# A minibinder on the helical surface of GTP pyrophosphokinase

The surface covered by this minibinder is a largely helical patch of a bacterial GTP pyrophosphokinase, where leucine, isoleucine, methionine and alanine side chains lie beside a few acidic and polar groups.

Target sequence: MNFADTSSGPDWATLLEKAILLATQAHQGQRQKDGSPYILHPLHLMAQLDGTDAQLVAVLHDVVEDTAITMTDLVDLGLPDAVIAALQLLTHDEAMPYEAYIRQIADNPLARRVKLADLTHNMDIRRLPAVTAKDMARLQKYHQAWQFLQNAEY

Starting binder, 69 residues: SDEFFERVDELGVILADIPLEMAKKVIRILVKAYLEKEMKGKYTEEEKEKIIDEGIEKVEEKHEEKLNQ

Here is the predicted structure of the unmutated complex.
Amino acid sequence: MNFADTSSGPDWATLLEKAILLATQAHQGQRQKDGSPYILHPLHLMAQLDGTDAQLVAVLHDVVEDTAITMTDLVDLGLPDAVIAALQLLTHDEAMPYEAYIRQIADNPLARRVKLADLTHNMDIRRLPAVTAKDMARLQKYHQAWQFLQNAEY
Amino acid sequence: SDEFFERVDELGVILADIPLEMAKKVIRILVKAYLEKEMKGKYTEEEKEKIIDEGIEKVEEKHEEKLNQ
Repeated sequence: MNFADTSSGPDWATLLEKAILLATQAHQGQRQKDGSPYILHPLHLMAQLDGTDAQLVAVLHDVVEDTAITMTDLVDLGLPDAVIAALQLLTHDEAMPYEAYIRQIADNPLARRVKLADLTHNMDIRRLPAVTAKDMARLQKYHQAWQFLQNAEY
Repeated sequence: SDEFFERVDELGVILADIPLEMAKKVIRILVKAYLEKEMKGKYTEEEKEKIIDEGIEKVEEKHEEKLNQ
């Protein structure tokens, strides 16, 4: 705990612990389509990514969008500016067309890496209890975004 | 050190409520982050894995305790 107060850089270990706790509490009661706890999705993404900055972004990527947690709350947690910037890009404003949202992500390497992992996990249809027409439409949208981000030069 | 593993125990309730294989991945990530900050170059990769294994063992103990309830 107190060892982090003397560090000249971010205390990545403490931040990651706080982020896991915050995300777990914020998503409490939320379920994935198979009925399992929603928190398993952010934790899965965190586990697929190298670098504590990407892991922080992954575990927190849906908390503003899907919970009462605000971007101000995340700033107050002490997250580095680069992590906050990526989280802002990953938080989809419903008024923004999905393609525009994806294009903004492509320009930020940290957000891009996390979004690719997110899309990969969302496209894993084995996670669905059934594959409906609605699921197929979402799959097409996700695959298109994934191809775009995979081929991004920025 | 012992302070880090005390924090692992504080996360234990949350980690015991998720599938064991996910909990192991989470603790590995946390131990690596701690070692990177606190132990800059003090340990070989083999020694780091041993410390990670200790963290995993604690997670396994928490899951075993919950299974037996």

The binder's first helix lies against target E17, L21 and T24, and the following loop covers target L40. Its second helix runs from target L43 and A47 toward A13 and D11. All structures and binding outcomes here come from computation, not experiment.

Each trial makes substitutions in the working design, the best binder so far, and is compared with it. Residues belong to the binder unless marked as the target's.

## The second helix near target D11 and W12

Trial 1 combines K37H and E38D. K37 forms a salt bridge with target D11, while E38 has no steady partner. With these substitutions, the binder's predicted hold on the target tightens. H37 rests against target W12 and hydrogen-bonds to target T52, which may outweigh losing the salt bridge and placing D38 near the like-charged target D11. Both substitutions are carried forward.

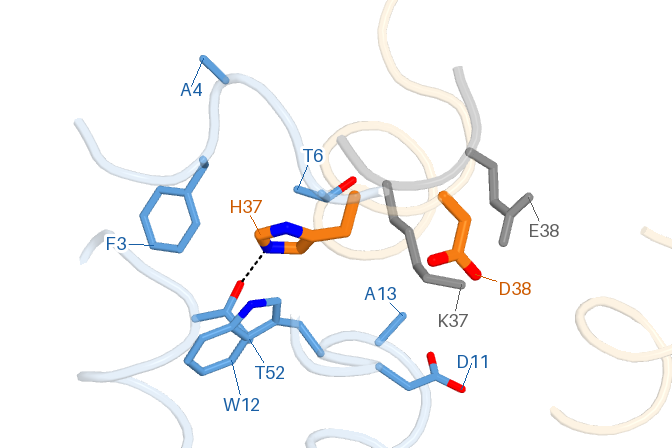
K37H and E38D near target D11, W12 and T52, with old side chains gray, new ones orange and target residues blue. Each close-up shows one of several predicted models, with close polar atoms joined by dashes; only those that persist from model to model count as bonds in the text.

Trial 2 makes I14V and A33V. I14, in the first helix, touches target L21 and T24, and A33 touches target A13. In this variant, the modeled interaction is greatly weakened. V14 keeps its partners and V33 adds target W12 and T52, but L30 loses target I20. These contacts do not readily explain so large a loss.

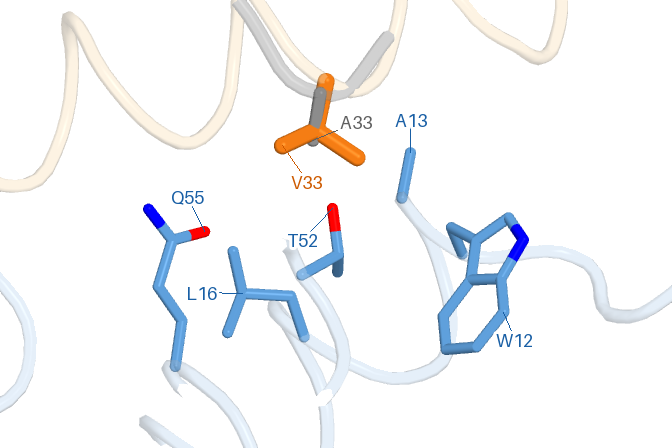
A33V among target W12, A13, L16 and T52.

Trial 3 repeats I14V and A33V and adds H37K, replacing the ring that meets target W12 and T52. The variant shows far poorer predicted binding. The binder sits differently, with V14 on target H44, V33 on target T24 and Q25, and K37 on target Q28, suggesting that the combination undermines the earlier arrangement.

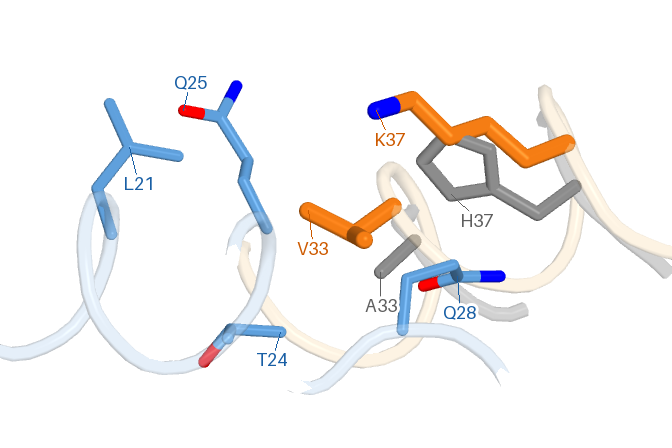
A33V and H37K near target T24, Q25 and Q28, with the old binder laid onto the new pose.

Trial 4 pairs A33V, beside target A13, with K50E, at a third-helix position lacking steady contact. When the pair is modeled, the complex is strongly destabilized. V33 reaches target W12, but the binder shifts and H37 loses its hydrogen bond to target T52, a possible source of the cost.

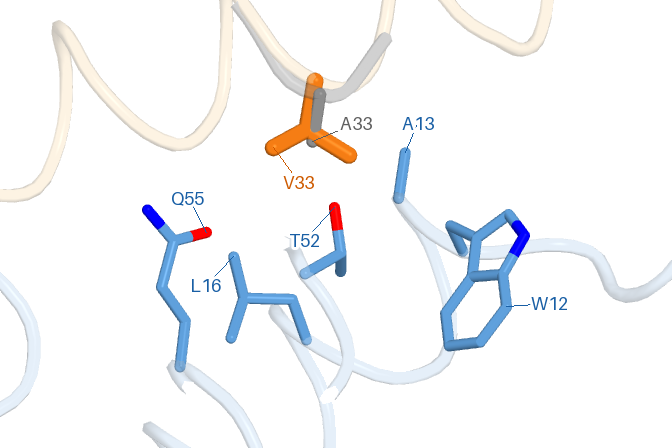
A33V with target W12, A13 and T52.

## The hydrophobic middle and its flanks

Trial 5 brings I14W, K25Y and D38K. I14 lies on target L21 and T24, K25 on target A47, and D38 near target D11. My read of the prediction: probably a large loss in affinity. No reliable placement of the binder emerges, so crowding by the two aromatic side chains is only a guess.

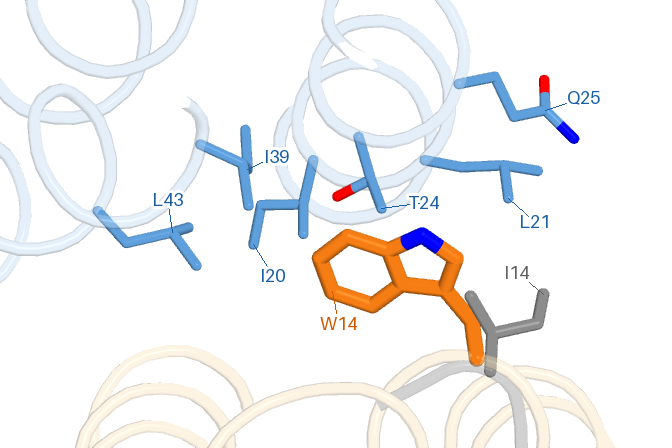
I14W near target I20, L21 and T24, with the variant laid onto the earlier design's pose.

Trial 6 makes L30M and H37V. L30 nestles against target L16, E17 and I20, and H37 meets target W12 and T52. With this pair, the computed hold loosens sharply, and the binder's position becomes uncertain. Methionine is more flexible than leucine, and valine has a short reach; either could matter.

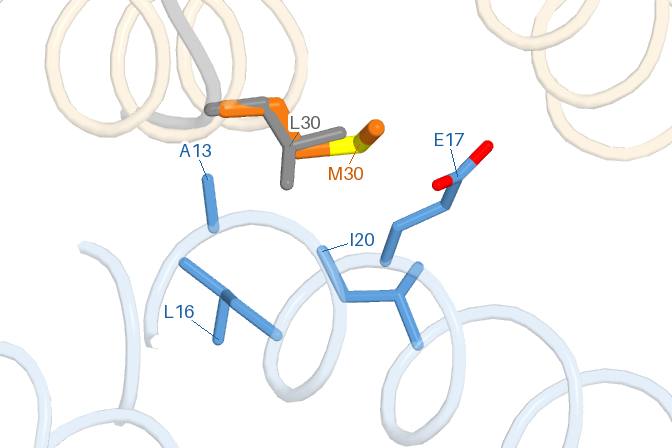
L30M among target A13, L16, E17 and I20.

Trial 7 combines I14V and A33V with M22E and K58R. M22, early in the second helix, touches target L43 and H44; K58, in the third, has no lasting contact. In this variant, the predicted interaction is strengthened, and all four substitutions join the working design. V14 keeps target L21 and T24, E22 lies on target L40, and V33 fits among target W12, A13, L16 and T52. Y34 gains target A13, while L30 loses target I20.

Only M22E and K58R separate this variant from trial 2, so one or both make the difference. Position 22 is likelier, being at the interface; it may let the helix settle so that V33 fits.

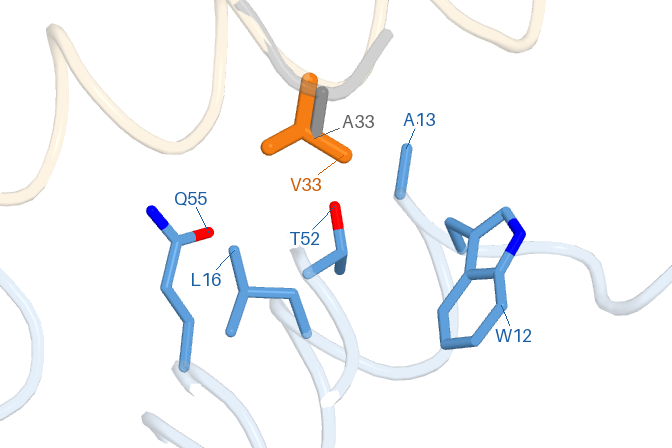
A33V beside target W12, A13, L16 and T52.

## The first helix and the adjoining loop

Trial 8 introduces L15W and P19F. L15 only grazes target I20 and T24, while P19, in the loop, rests on target L40. The variant shows much poorer computed binding, with no dependable bound arrangement. Tryptophan may lack room, or the loop may need proline's rigidity.

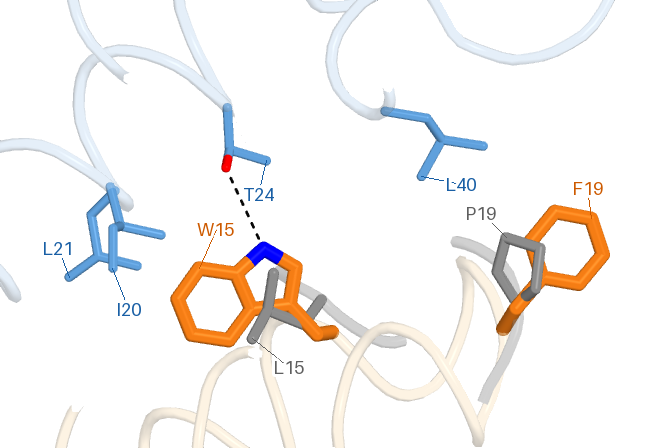
L15W and P19F near target I20, T24 and L40.

Trial 9 makes L11I, V14I and H37S. L11 touches target I20 and L21, V14 target L21 and T24, and H37 target W12. When these are modeled, the complex is greatly destabilized and its geometry is unclear. Serine may be too short to cover target W12, and isoleucine's branching may fit position 11 poorly.

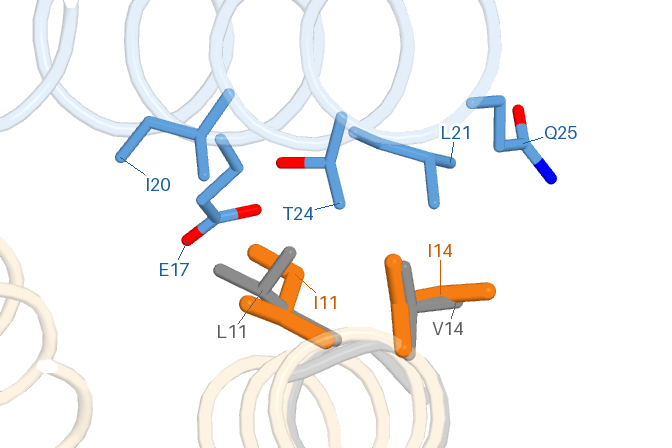
V14I and L11I beside target I20, L21 and T24.

## Around target A13 and L16

Trial 10 combines D9F, V14I and V33P. D9 has no regular partner, V14 meets target L21 and T24, and V33 sits among target W12, A13, L16 and T52. I read the prediction as a probable steep drop in affinity. The binder cannot be placed with confidence. Proline, lacking a backbone NH, plausibly disrupts the second helix.

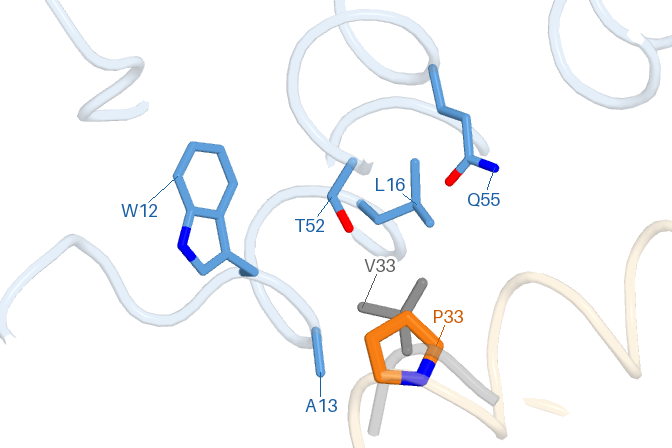
V33P among target W12, A13, L16 and T52.

Trial 11 changes those positions through D9F, V14I and V33A, and adds R7K. R7 hydrogen-bonds to target T14 and leans on target E17. With these four, the predicted hold loosens greatly. K7 keeps only target E17, I14 only target L21, and A33 only target A13, which Y34 no longer reaches. Thinner contact along both helices is the likely cause.

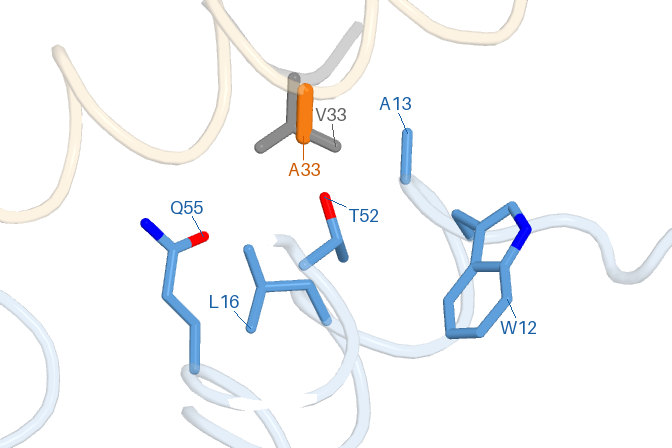
V33A with target W12, A13, L16 and T52.

Trial 12 replaces the same two valines through V14I and V33P, and adds D38S near target D11. In this variant, the computed interaction is severely weakened, leaving no trustworthy contacts to inspect. Any relief of charge repulsion seems insufficient, and proline is again a suspect.

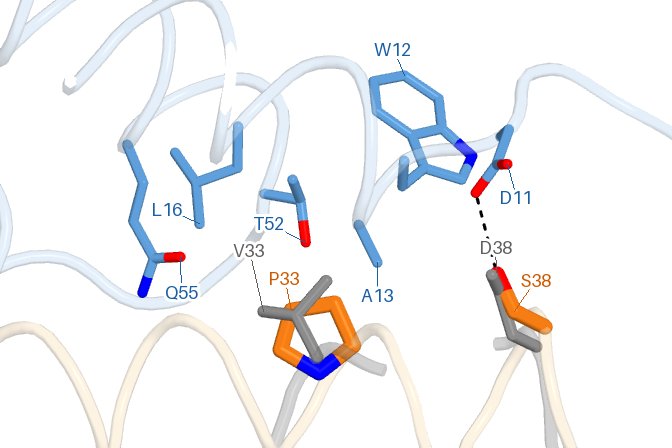
V33P and D38S near target D11, W12 and A13.

## Along the face of the second helix

Trial 13 makes L11M, E22R, L30I and Y34F. L11 touches target I20 and L21, E22 target L40, L30 target L16 and E17, and Y34 target A13. The variant shows far poorer modeled binding and no well-defined placement. The charge reversal or the three subtler side-chain changes could be responsible.

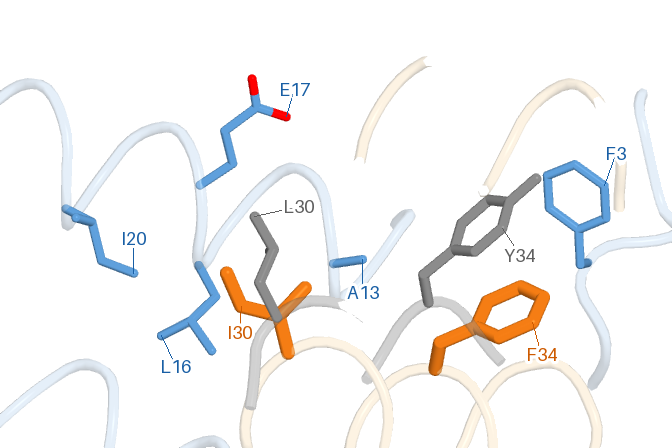
L30I and Y34F beside target A13, L16 and E17.

Trial 14 brings L15V, D17A, E22F and I29W. L15 brushes target I20 and T24, and D17 target Q28 and P37; E22 rests on target L40, and I29 on target M46 and A47. When this set is modeled, the complex is strongly destabilized. Its arrangement is uncertain, though the aromatic replacements may be too bulky.

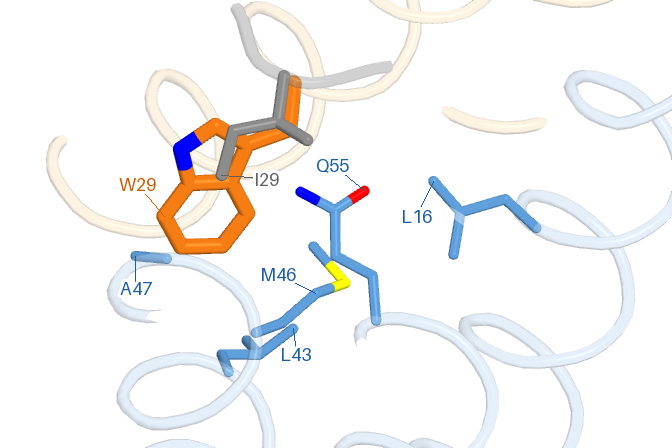
I29W near target L43, M46 and A47.

## The rim beside target W12

Trial 15 pairs D17Y with H37W. D17 skims target Q28 and P37, and H37 lies against target W12. My read of the computed result: probably a large loss in affinity. Y17 grazes target P37, while W37 keeps target W12 and adds target F3. The contacts leave this loss unexplained.

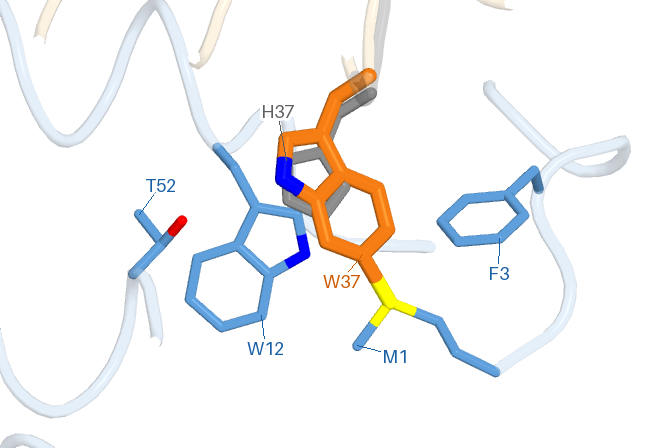
H37W with target F3, W12 and T52.

Trial 16 makes E22M, V33A, H37K and K40P. E22 touches target L40, V33 target W12, A13, L16 and T52, and H37 target W12; K40, in a loop, has no steady partner. With these changes, the expected hold loosens markedly. M22 returns to target L43 and H44, K37 keeps target W12, and P40 makes no lasting contact. A33 scarcely reaches the target, so lost packing is a plausible cause, though the others may contribute.

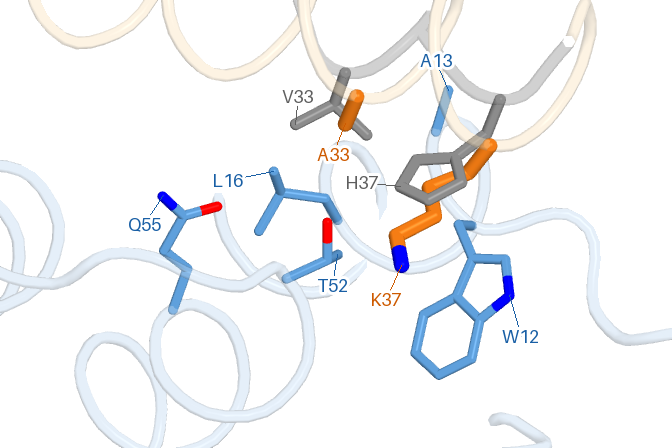
V33A and H37K near target W12, A13, L16 and T52.

Trial 17 combines V31A, H37K and E49Q. H37 touches target W12, while V31 in the second helix and E49 in the third lack steady contacts. In this variant, the predicted interaction is strengthened, and all three are kept. K37 stays on target W12, and A31 and Q49 gain no partners. The unchanged D38 now lies against target D11 and W12 and hydrogen-bonds to the latter's backbone. That closer fit may explain the gain, but no single substitution can take the credit.

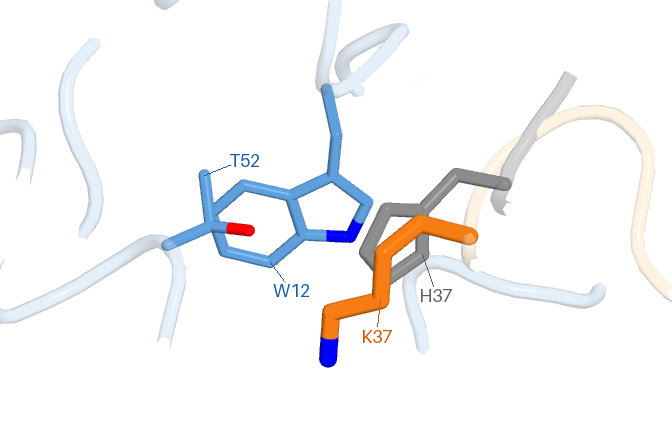
H37K beside target W12 and T52.

## The interface as a whole

The design from trial 17 is the best overall, with far better predicted binding than the start. It carries I14V, M22E, V31A, A33V, E38D, E49Q and K58R, with position 37 back to lysine.

Final binder: SDEFFERVDELGVVLADIPLEEAKKVIRILAKVYLEKDMKGKYTEEEKQKIIDEGIERVEEKHEEKLNQ

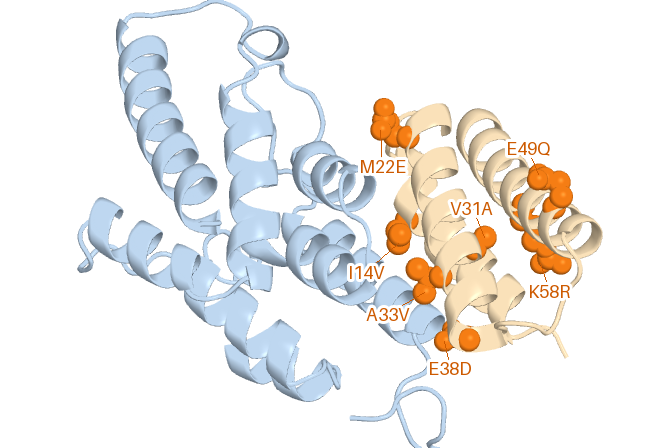
The final complex, with the target pale blue, the binder pale orange and side chains that differ from the start as orange spheres.

The predictions favor a center of modestly sized aliphatic side chains. L11 and V14 cover target L21, I18 and P19 cover target L40, and V26, I29 and L30 span target L16, I20, L43, M46 and A47. Valine at 33 suits the hollow by target W12 and A13, but appears in improved designs only alongside E22 and R58.

At the edges, they favor polar side chains: R7 bonding to target T14, E22 lying on target L40, and D38 bonding to the backbone of target W12 and A13 despite the nearby negative charge. Position 37 can cover target W12 with histidine or lysine, depending on the other substitutions.

They disfavor combinations that put proline at 33, shrink V33 to alanine, replace L11 or L30, or add large aromatic rings to the contact face. Because these substitutions always come in groups, each is a warning sign rather than an isolated cause.